Mutational analysis of a minibinder against an archaeal AsnC family regulator

Target, an AsnC family transcriptional regulator from Archaea (possibly a single domain): MDDIDKKIVFLLIKNARLSLQDIADKIGVSKATVGNRLKNLEKNAIIDYKARVDFNLFSMDDVIVGLDIMPEKYIDAIEKISRLEFVIELYLTSGDHVAIARIISDKNEVQDKIAMIGRIDGVRKIYPAFVQKIVK

Starting design, an 82-residue minibinder: RSEEDMSSDELYEEIVKAYAKAIERFGVTDNSENRLRFIKGFVNMLSIEKKRELLRWLRENAKKMGKPGEENYEALKSIVEN

This is the structural model for those sequences.
Amino acid sequence: MDDIDKKIVFLLIKNARLSLQDIADKIGVSKATVGNRLKNLEKNAIIDYKARVDFNLFSMDDVIVGLDIMPEKYIDAIEKISRLEFVIELYLTSGDHVAIARIISDKNEVQDKIAMIGRIDGVRKIYPAFVQKIVK
Amino acid sequence: RSEEDMSSDELYEEIVKAYAKAIERFGVTDNSENRLRFIKGFVNMLSIEKKRELLRWLRENAKKMGKPGEENYEALKSIVEN
Repeated sequence: MDDIDKKIVFLLIKNARLSLQDIADKIGVSKATVGNRLKNLEKNAIIDYKARVDFNLFSMDDVIVGLDIMPEKYIDAIEKISRLEFVIELYLTSGDHVAIARIISDKNEVQDKIAMIGRIDGVRKIYPAFVQKIVK
Repeated sequence: RSEEDMSSDELYEEIVKAYAKAIERFGVTDNSENRLRFIKGFVNMLSIEKKRELLRWLRENAKKMGKPGEENYEALKSIVEN
């Protein structure tokens, strides 16, 4: 990964809908170069492209969840959590929590979904943080 | 069974195993920085009493575990206050 690859990535994290030509113009390389670099980036470095949505407009909860998990069950618990359809992001982390998840749920189901995660073997504590507003 | 009920040697072993599995199953890059952060993450979840117990055990046993053990002990000292 070099300086051209970094420039492409930083443009895309601000606006993933840029065309290859838009990117090429902005960084001063050919469209073909951008195309070739982007193919490699999408294979090796870009995890996915996602919309950022204000779920309050859809009467849904957007919840960032800290997780404390027993070390002996950690990987198995992460695999189980990763299979839950309502878990849209999942991270192995170091800090106050050993994993962080983001879940999206209808408001009438959110407590059941949090409880479902809490019942996974090895999950010791759940720390939900309800997103009130996405500021940036 | 909670990590508060585990002996220090058993707890340390399970954390190190979890790190090895994170490399194998999820492709975590194996380097000293990632290892130390991973271990600190699990230690941070412990009660202050359990942290002190684990650090005491590590001080007595890190040399037997070689350089990685000594590195882990040095990195973890700052988590636990006197």

The site on the target combines a helical stretch, running from Pro71 to Glu79, with the strand residues Asp68, Leu92, Val98 and Arg124 and a loop containing Ser94 and Gly95. It offers nonpolar side chains, including Tyr74, Ile75 and Ile78, alongside acidic ones such as Glu72, Asp76 and Glu79. The starting binder meets it mainly with its first two helices.

All structures here are models, and every gain, loss or tie in binding is calculated, not measured. In each round a script mutates the current lead, initially the starting design, and the variant is compared with that lead. Mutated positions always belong to the binder.

Round 1. L11V, A18L and N44T are introduced together. Leu11 only grazes the target's Pro71, Ala18 rests against Tyr74, and Asn44 forms a hydrogen bond to the backbone of Gly95. The combination is predicted to impair binding severely and is discarded. The variant cannot be placed reliably on the target, so its contacts are unknown. Leucine may be too bulky for the space beside Tyr74, but the three mutations cannot be separated.

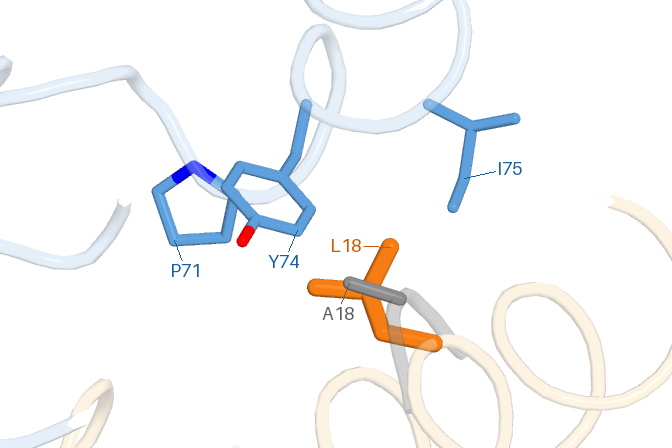
A18L beside Pro71, Tyr74 and Ile75, with the old side chain in gray, the new one in orange and target residues in blue. Throughout, dashed lines are the polar contacts of just the one model drawn; the text counts only contacts that most of the models share.

Round 2. G41I adds a branched side chain to the second helix, where Gly41 makes only marginal contact with the target's Ser94, Gly95 and Val98. The predicted effect is negative, and the starting design remains the lead. Ile41 lies against Thr93, Ser94 and Val98, and the binder's Lys21 gains a salt bridge to Asp76. However, the first helix loses contacts from Glu14 to Pro71, Ala18 to Tyr74 and Phe26 to Leu92. In this setting, the added bulk may shift the binder at the expense of packing elsewhere.

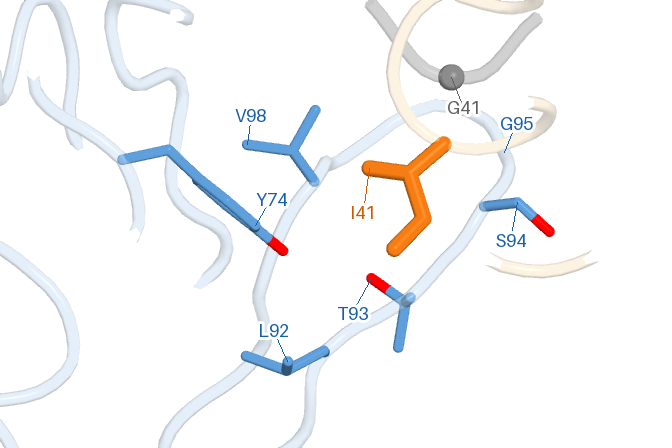
G41I with the target's Tyr74, Leu92, Thr93, Ser94, Gly95 and Val98.

Round 3. This round combines L11M, R25G and F42A. Leu11 sits at the fringe of the target's Pro71, Arg25 lies along Ile75 and forms a salt bridge with Glu79, and Phe42 contacts Pro71, Tyr74 and Val98. The variant is far inferior by the score and is dropped. No dependable model of the complex emerges. Removing both a charge pair and an aromatic ring that spans the target's helix and strand is a plausible cause, though the share of each mutation is unknown.

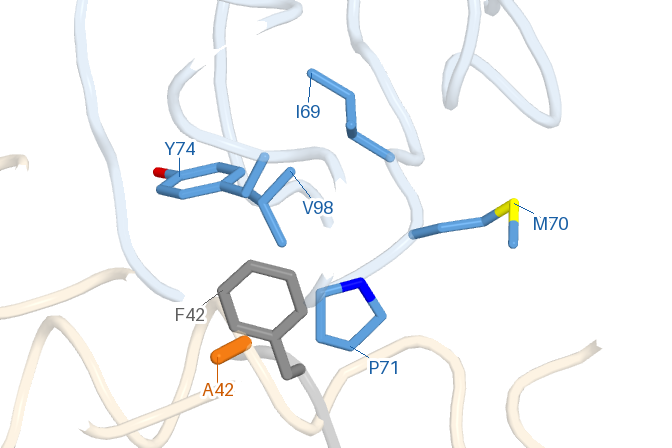
F42A with the target's Ile69, Met70, Pro71, Tyr74 and Val98.

Round 4. F26L replaces an aromatic ring on the first helix that touches the target's Ile75, Ile78, Glu79 and Leu92. This mutation is predicted to improve binding, and the variant becomes the current lead. Leu26 keeps the contacts with Ile75, Ile78 and Leu92 and gives up the one with Glu79. A smaller aliphatic side chain probably fits this aliphatic patch more easily, without pressing a nonpolar ring against an acidic residue.

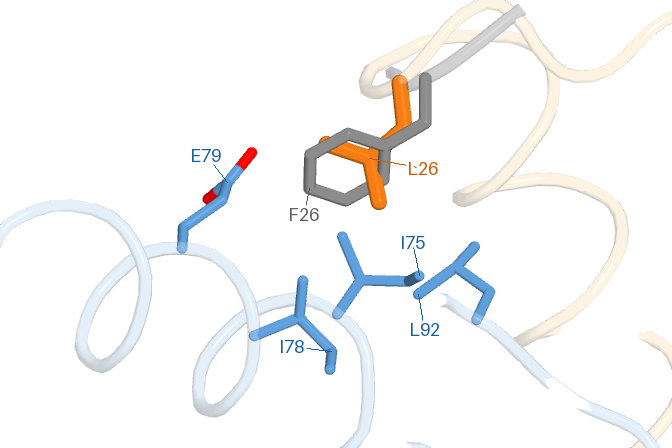
F26L with the target's Ile75, Ile78, Glu79 and Leu92.

Round 5. A18V, G41I and N72D are applied to the new lead. Ala18 contacts the target's Tyr74, Gly41 is just within reach of Ser94, Gly95 and Val98, and Asn72, on the binder's fourth helix, has no persistent contact. The predicted effect is positive, and all three mutations are carried forward. Val18 reaches Pro71 and Ile75 as well as Tyr74, Ile41 meets Tyr74 and Val98, and Asp72 stays off the interface. Among the other rearrangements, the binder's Phe38 moves from Tyr74 to Leu92, Leu26 loses Leu92, and Ile15 loses Pro71.

Ile41 now faces the tyrosine, whereas in round 2 it lay toward Thr93 and Ser94. The changes at positions 18 and 26 may allow it a better fit, so that Val18 and Ile41 together enclose Tyr74. The gain belongs to the set, however, and cannot be assigned to one mutation.

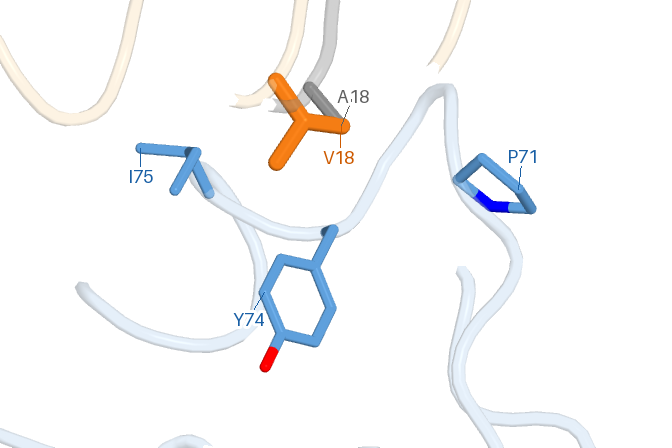
A18V with the target's Pro71, Tyr74 and Ile75.

Round 6. V18M puts a longer, flexible side chain in place of the valine that contacts the target's Pro71, Tyr74 and Ile75. The variant is inferior by the score, so Val18 is retained. Met18 touches the same residues, but the binder's Ile41 loses Val98 and Phe42 loses Tyr74. New contacts from Lys21 to Asp76 and from Leu26 to Ile75 and Ile78 evidently do not compensate. The extra length may push the second helix away from the site, suggesting that position 18 has room only for a compact residue.

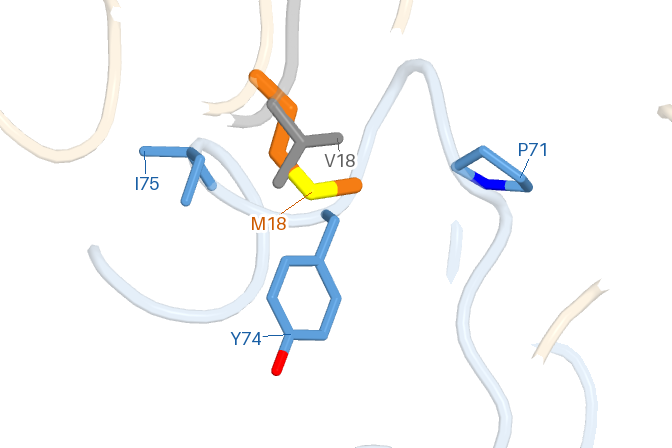
V18M with the target's Pro71, Tyr74 and Ile75.

Round 7. N44T is tested alone. In the current lead, Asn44 rests against the target's Ser94 and forms a hydrogen bond with it. Predicted binding is essentially unchanged, and the lead keeps asparagine. Thr44 lacks the hydrogen bond but lies against Ser94 and Gly95. The bond therefore seems dispensable, perhaps because water can satisfy these polar groups equally well. The result also makes N44T a less likely cause of the loss in round 1, although the background differs.

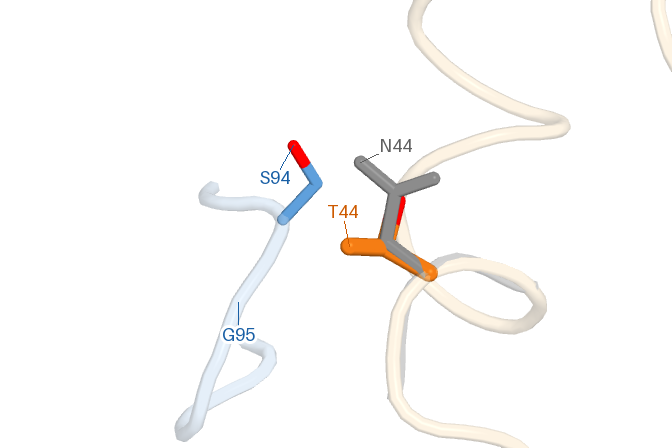
N44T with the target's Ser94 and Gly95.

Round 8. The mutations are E3F, K21M and M45I. Glu3 forms a salt bridge with the target's Arg124, touches Pro71 and lies near the like-charged Asp68, while Lys21 contacts Ile75 and Met45 contacts Val98. Together they are predicted to impair binding greatly, and none is kept. The variant's position on the target is too uncertain to assign contacts. Losing the Arg124 pairing and a positive charge near the acidic helix may both matter, as may the change of shape beside Val98.

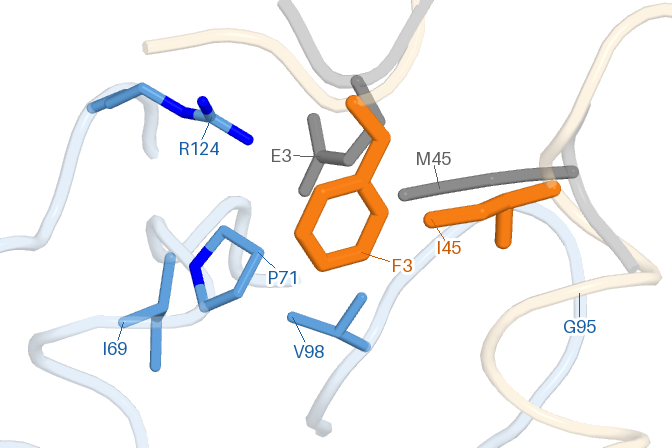
E3F and M45I, with the variant laid onto the earlier design's pose, beside the target's Ile69, Pro71, Gly95, Val98 and Arg124.

Round 9. S2R, E3I and L26N are combined. Ser2 brushes the target's Arg124, Glu3 pairs with that arginine, and Leu26 now makes only light contact with Ile75, Ile78, Glu79 and Leu92. The predicted effect is strongly negative, and the lead stands. Modelling yields no trustworthy bound arrangement. The mutations put a positive charge near Arg124, remove its acidic partner and present a polar amide to a largely nonpolar patch, and any of these could contribute.

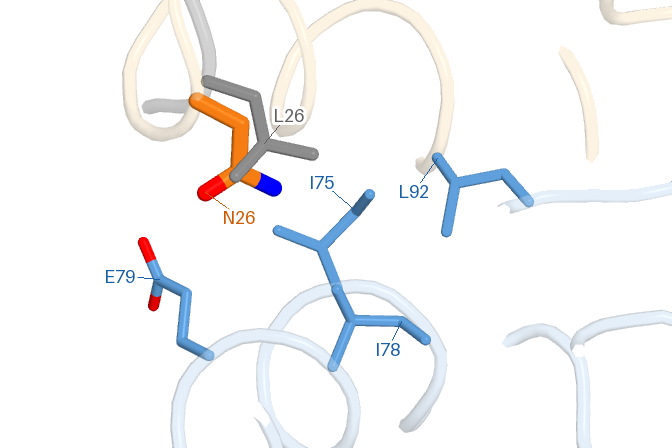
L26N, with the variant laid onto the earlier design's pose, beside the target's Ile75, Ile78, Glu79 and Leu92.

Round 10. S78E adds a negative charge to the binder's fourth helix, where Ser78 has no lasting contact with the target. The variant is about level with the lead by the score and is not adopted. Glu78 also stays clear of the target, presumably too far away for its charge to matter.

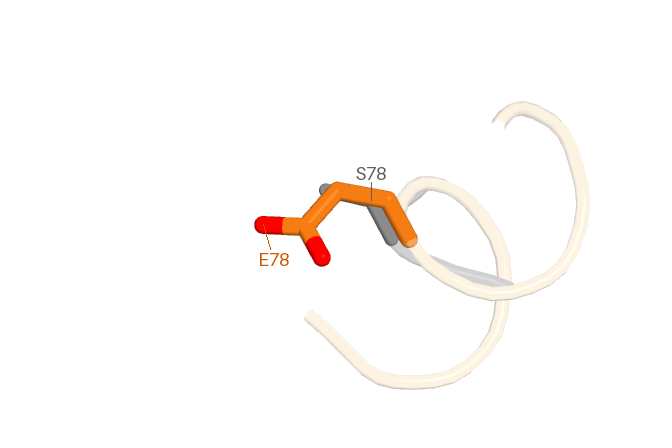
S78E, with no target residue close enough to be drawn.

Round 11. G69A adds a methyl group at Gly69, another fourth-helix position outside the interface. The predicted effect is neutral, and glycine stays. Ala69 makes no steady contact either. Alanine generally stabilizes a helix relative to glycine, but any such benefit does not register in this comparison.

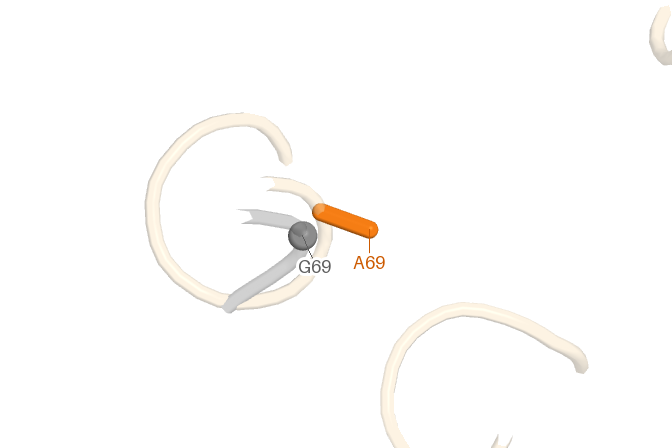
G69A, with no target residue near enough to be shown.

Round 12. I41S substitutes a small polar residue for the isoleucine that contacts the target's Tyr74 and Val98. It is predicted to impair binding by a wide margin and is rejected. Ser41 forms a hydrogen bond to the backbone of Thr93 and touches Ser94, but reaches neither former partner. The binder's Phe38 also loses Leu92, while Leu26 settles against Ile75, Ile78 and Leu92. The hydrogen bond appears to be a poor exchange for nonpolar packing. Although glycine outperformed isoleucine in the starting design, the current lead seems to depend on Ile41.

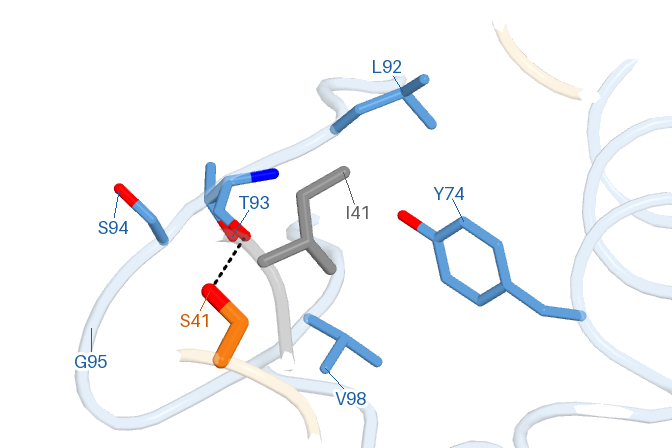
I41S with the target's Tyr74, Leu92, Thr93, Ser94, Gly95 and Val98.

Round 13. E14Q neutralizes a glutamate that lies against the target's Glu72, a residue of the same charge. The score shows little difference, and Glu14 remains in the lead. Gln14 keeps the contact without the charge opposition. That repulsion is probably weak, as may be expected for flexible side chains that solvent can screen.

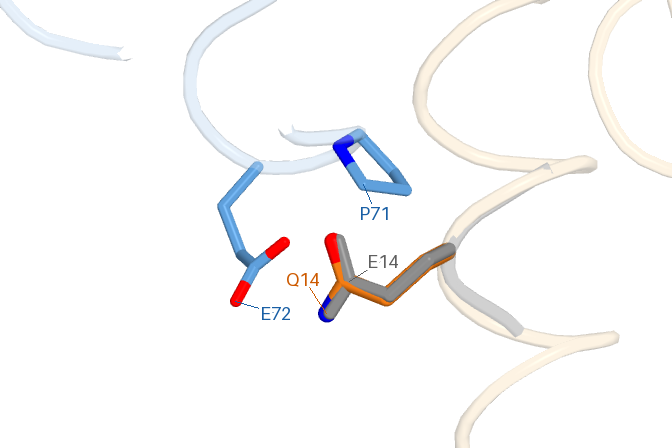
E14Q with the target's Pro71 and Glu72.

Round 14. E3R, L26T and F38Y are made together. Glu3 lies near the target's Asp68 and Pro71 and pairs with Arg124, Leu26 skims the patch around Ile78, and Phe38 contacts Leu92. By the score this variant is much inferior, and it is set aside. Its binding mode is unresolved. Arginine at position 3 would repel Arg124, and both other mutations bring hydroxyl groups toward nonpolar surface. Every Glu3 replacement so far accompanies a large loss, but always with other mutations, so the importance of its salt bridge remains an inference.

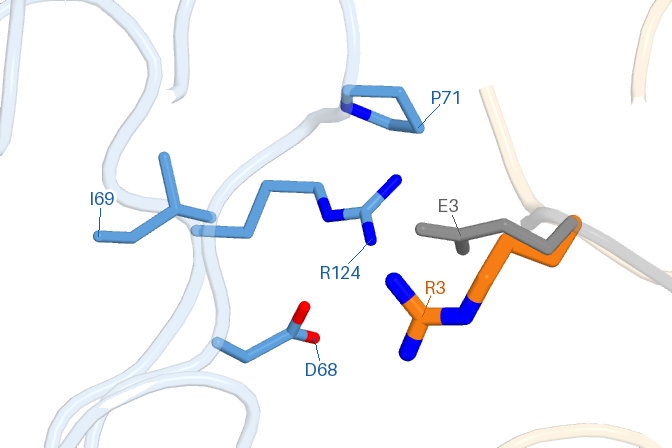
E3R, with the variant laid onto the earlier design's pose, beside the target's Asp68, Ile69, Pro71 and Arg124.

Round 15. R25E reverses the charge of a residue that lies against the target's Ile75 and Glu79 and forms salt bridges with Asp76 and Glu79. The predicted effect is sharply negative, and Arg25 is retained. This single mutation is enough to leave the complex without a reliable model. Glutamate most likely turns attraction to the acidic pair into repulsion. Unlike the charge at position 14, the charge here appears to matter a great deal.

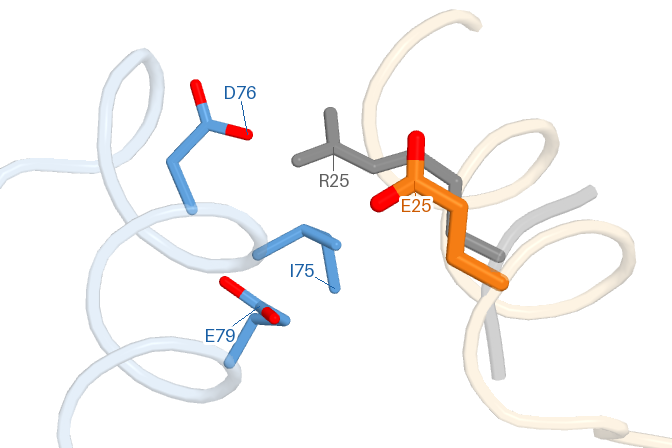
R25E with the target's Ile75, Asp76 and Glu79.

Round 16. I41A is accompanied by R52K and K67D. Ile41 contacts the target's Tyr74 and Val98, whereas Arg52 and Lys67, on the third and fourth helices, make no regular contact. The set is predicted to impair binding substantially and is not carried forward. Ala41 touches only Ser94, and Lys52 and Asp67 remain off the interface. The binder's Asn44 loses its packing against Ser94, while Leu26 gains Ile78 and Leu92. The resemblance to round 12 points to the shortened side chain at position 41, though the other mutations may contribute.

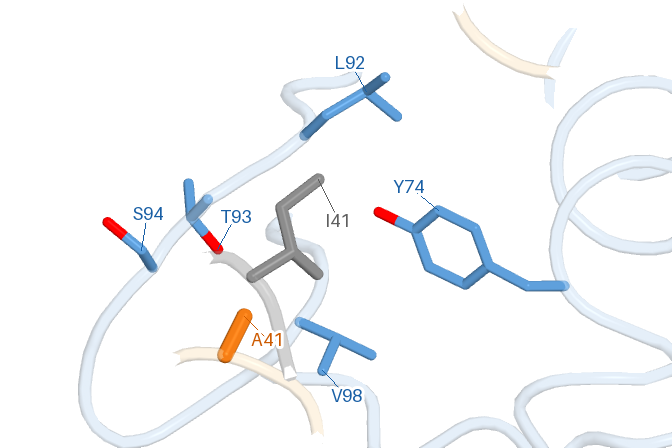
I41A with the target's Tyr74, Leu92, Thr93, Ser94 and Val98.

Round 17. This variant carries A22I, R25H and I41L. Ala22 has slight contact with the target's Ile75, Arg25 pairs with Asp76 and Glu79, and Ile41 sits against Tyr74 and Val98. It ranks far below the lead by the score, and the lead is unchanged. No convincing placement on the target is obtained. Histidine is shorter than arginine and mostly uncharged, so the salt bridges are probably lost. Crowding at position 22 or the different branching of Leu41 could also be responsible.

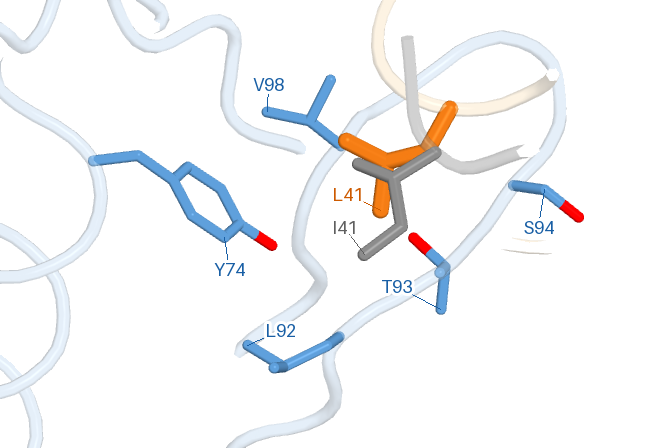
I41L with the target's Tyr74, Leu92, Thr93, Ser94 and Val98.

The best design overall is the lead from round 5, which carries A18V, F26L, G41I and N72D. It is predicted to bind far better than the starting design, and its interface is modelled with confidence.

Final design: RSEEDMSSDELYEEIVKVYAKAIERLGVTDNSENRLRFIKIFVNMLSIEKKRELLRWLRENAKKMGKPGEEDYEALKSIVEN

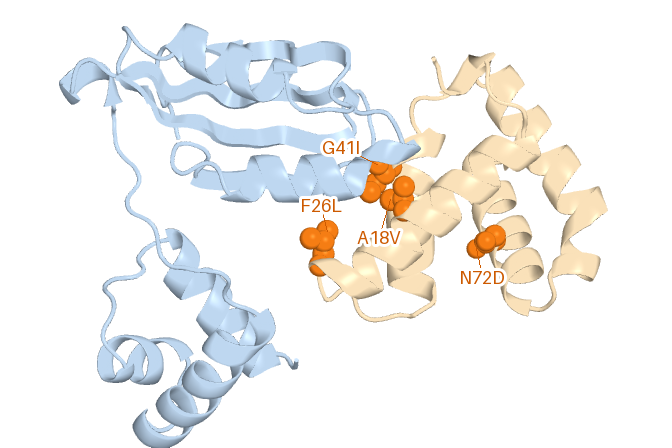
The whole final complex, with the target in pale blue, the binder in pale orange and the side chains that differ from the start as orange spheres.

For this target, the predictions favor close nonpolar packing around Pro71, Tyr74, Ile75 and Val98. The binder supplies it with a compact valine at position 18, isoleucine at 41 and phenylalanine at 42, supported by Met45 against Val98 and Phe38 against Leu92. The last three are never mutated alone, so their roles rest mainly on their contacts. Leucine is preferred to phenylalanine at position 26, and the benefit of Ile41 depends on the surrounding residues. Among the charges, the predictions favor arginine at position 25, facing the target's Asp76 and Glu79, and less certainly glutamate at position 3, facing Arg124.

The changes to avoid are a negative charge at position 25, a long side chain at 18, and a small residue at 41 once Val18 and Leu26 are in place. Positions 14 and 44 at the interface, and 69 and 78 away from it, accept the substitutions tried with little predicted effect.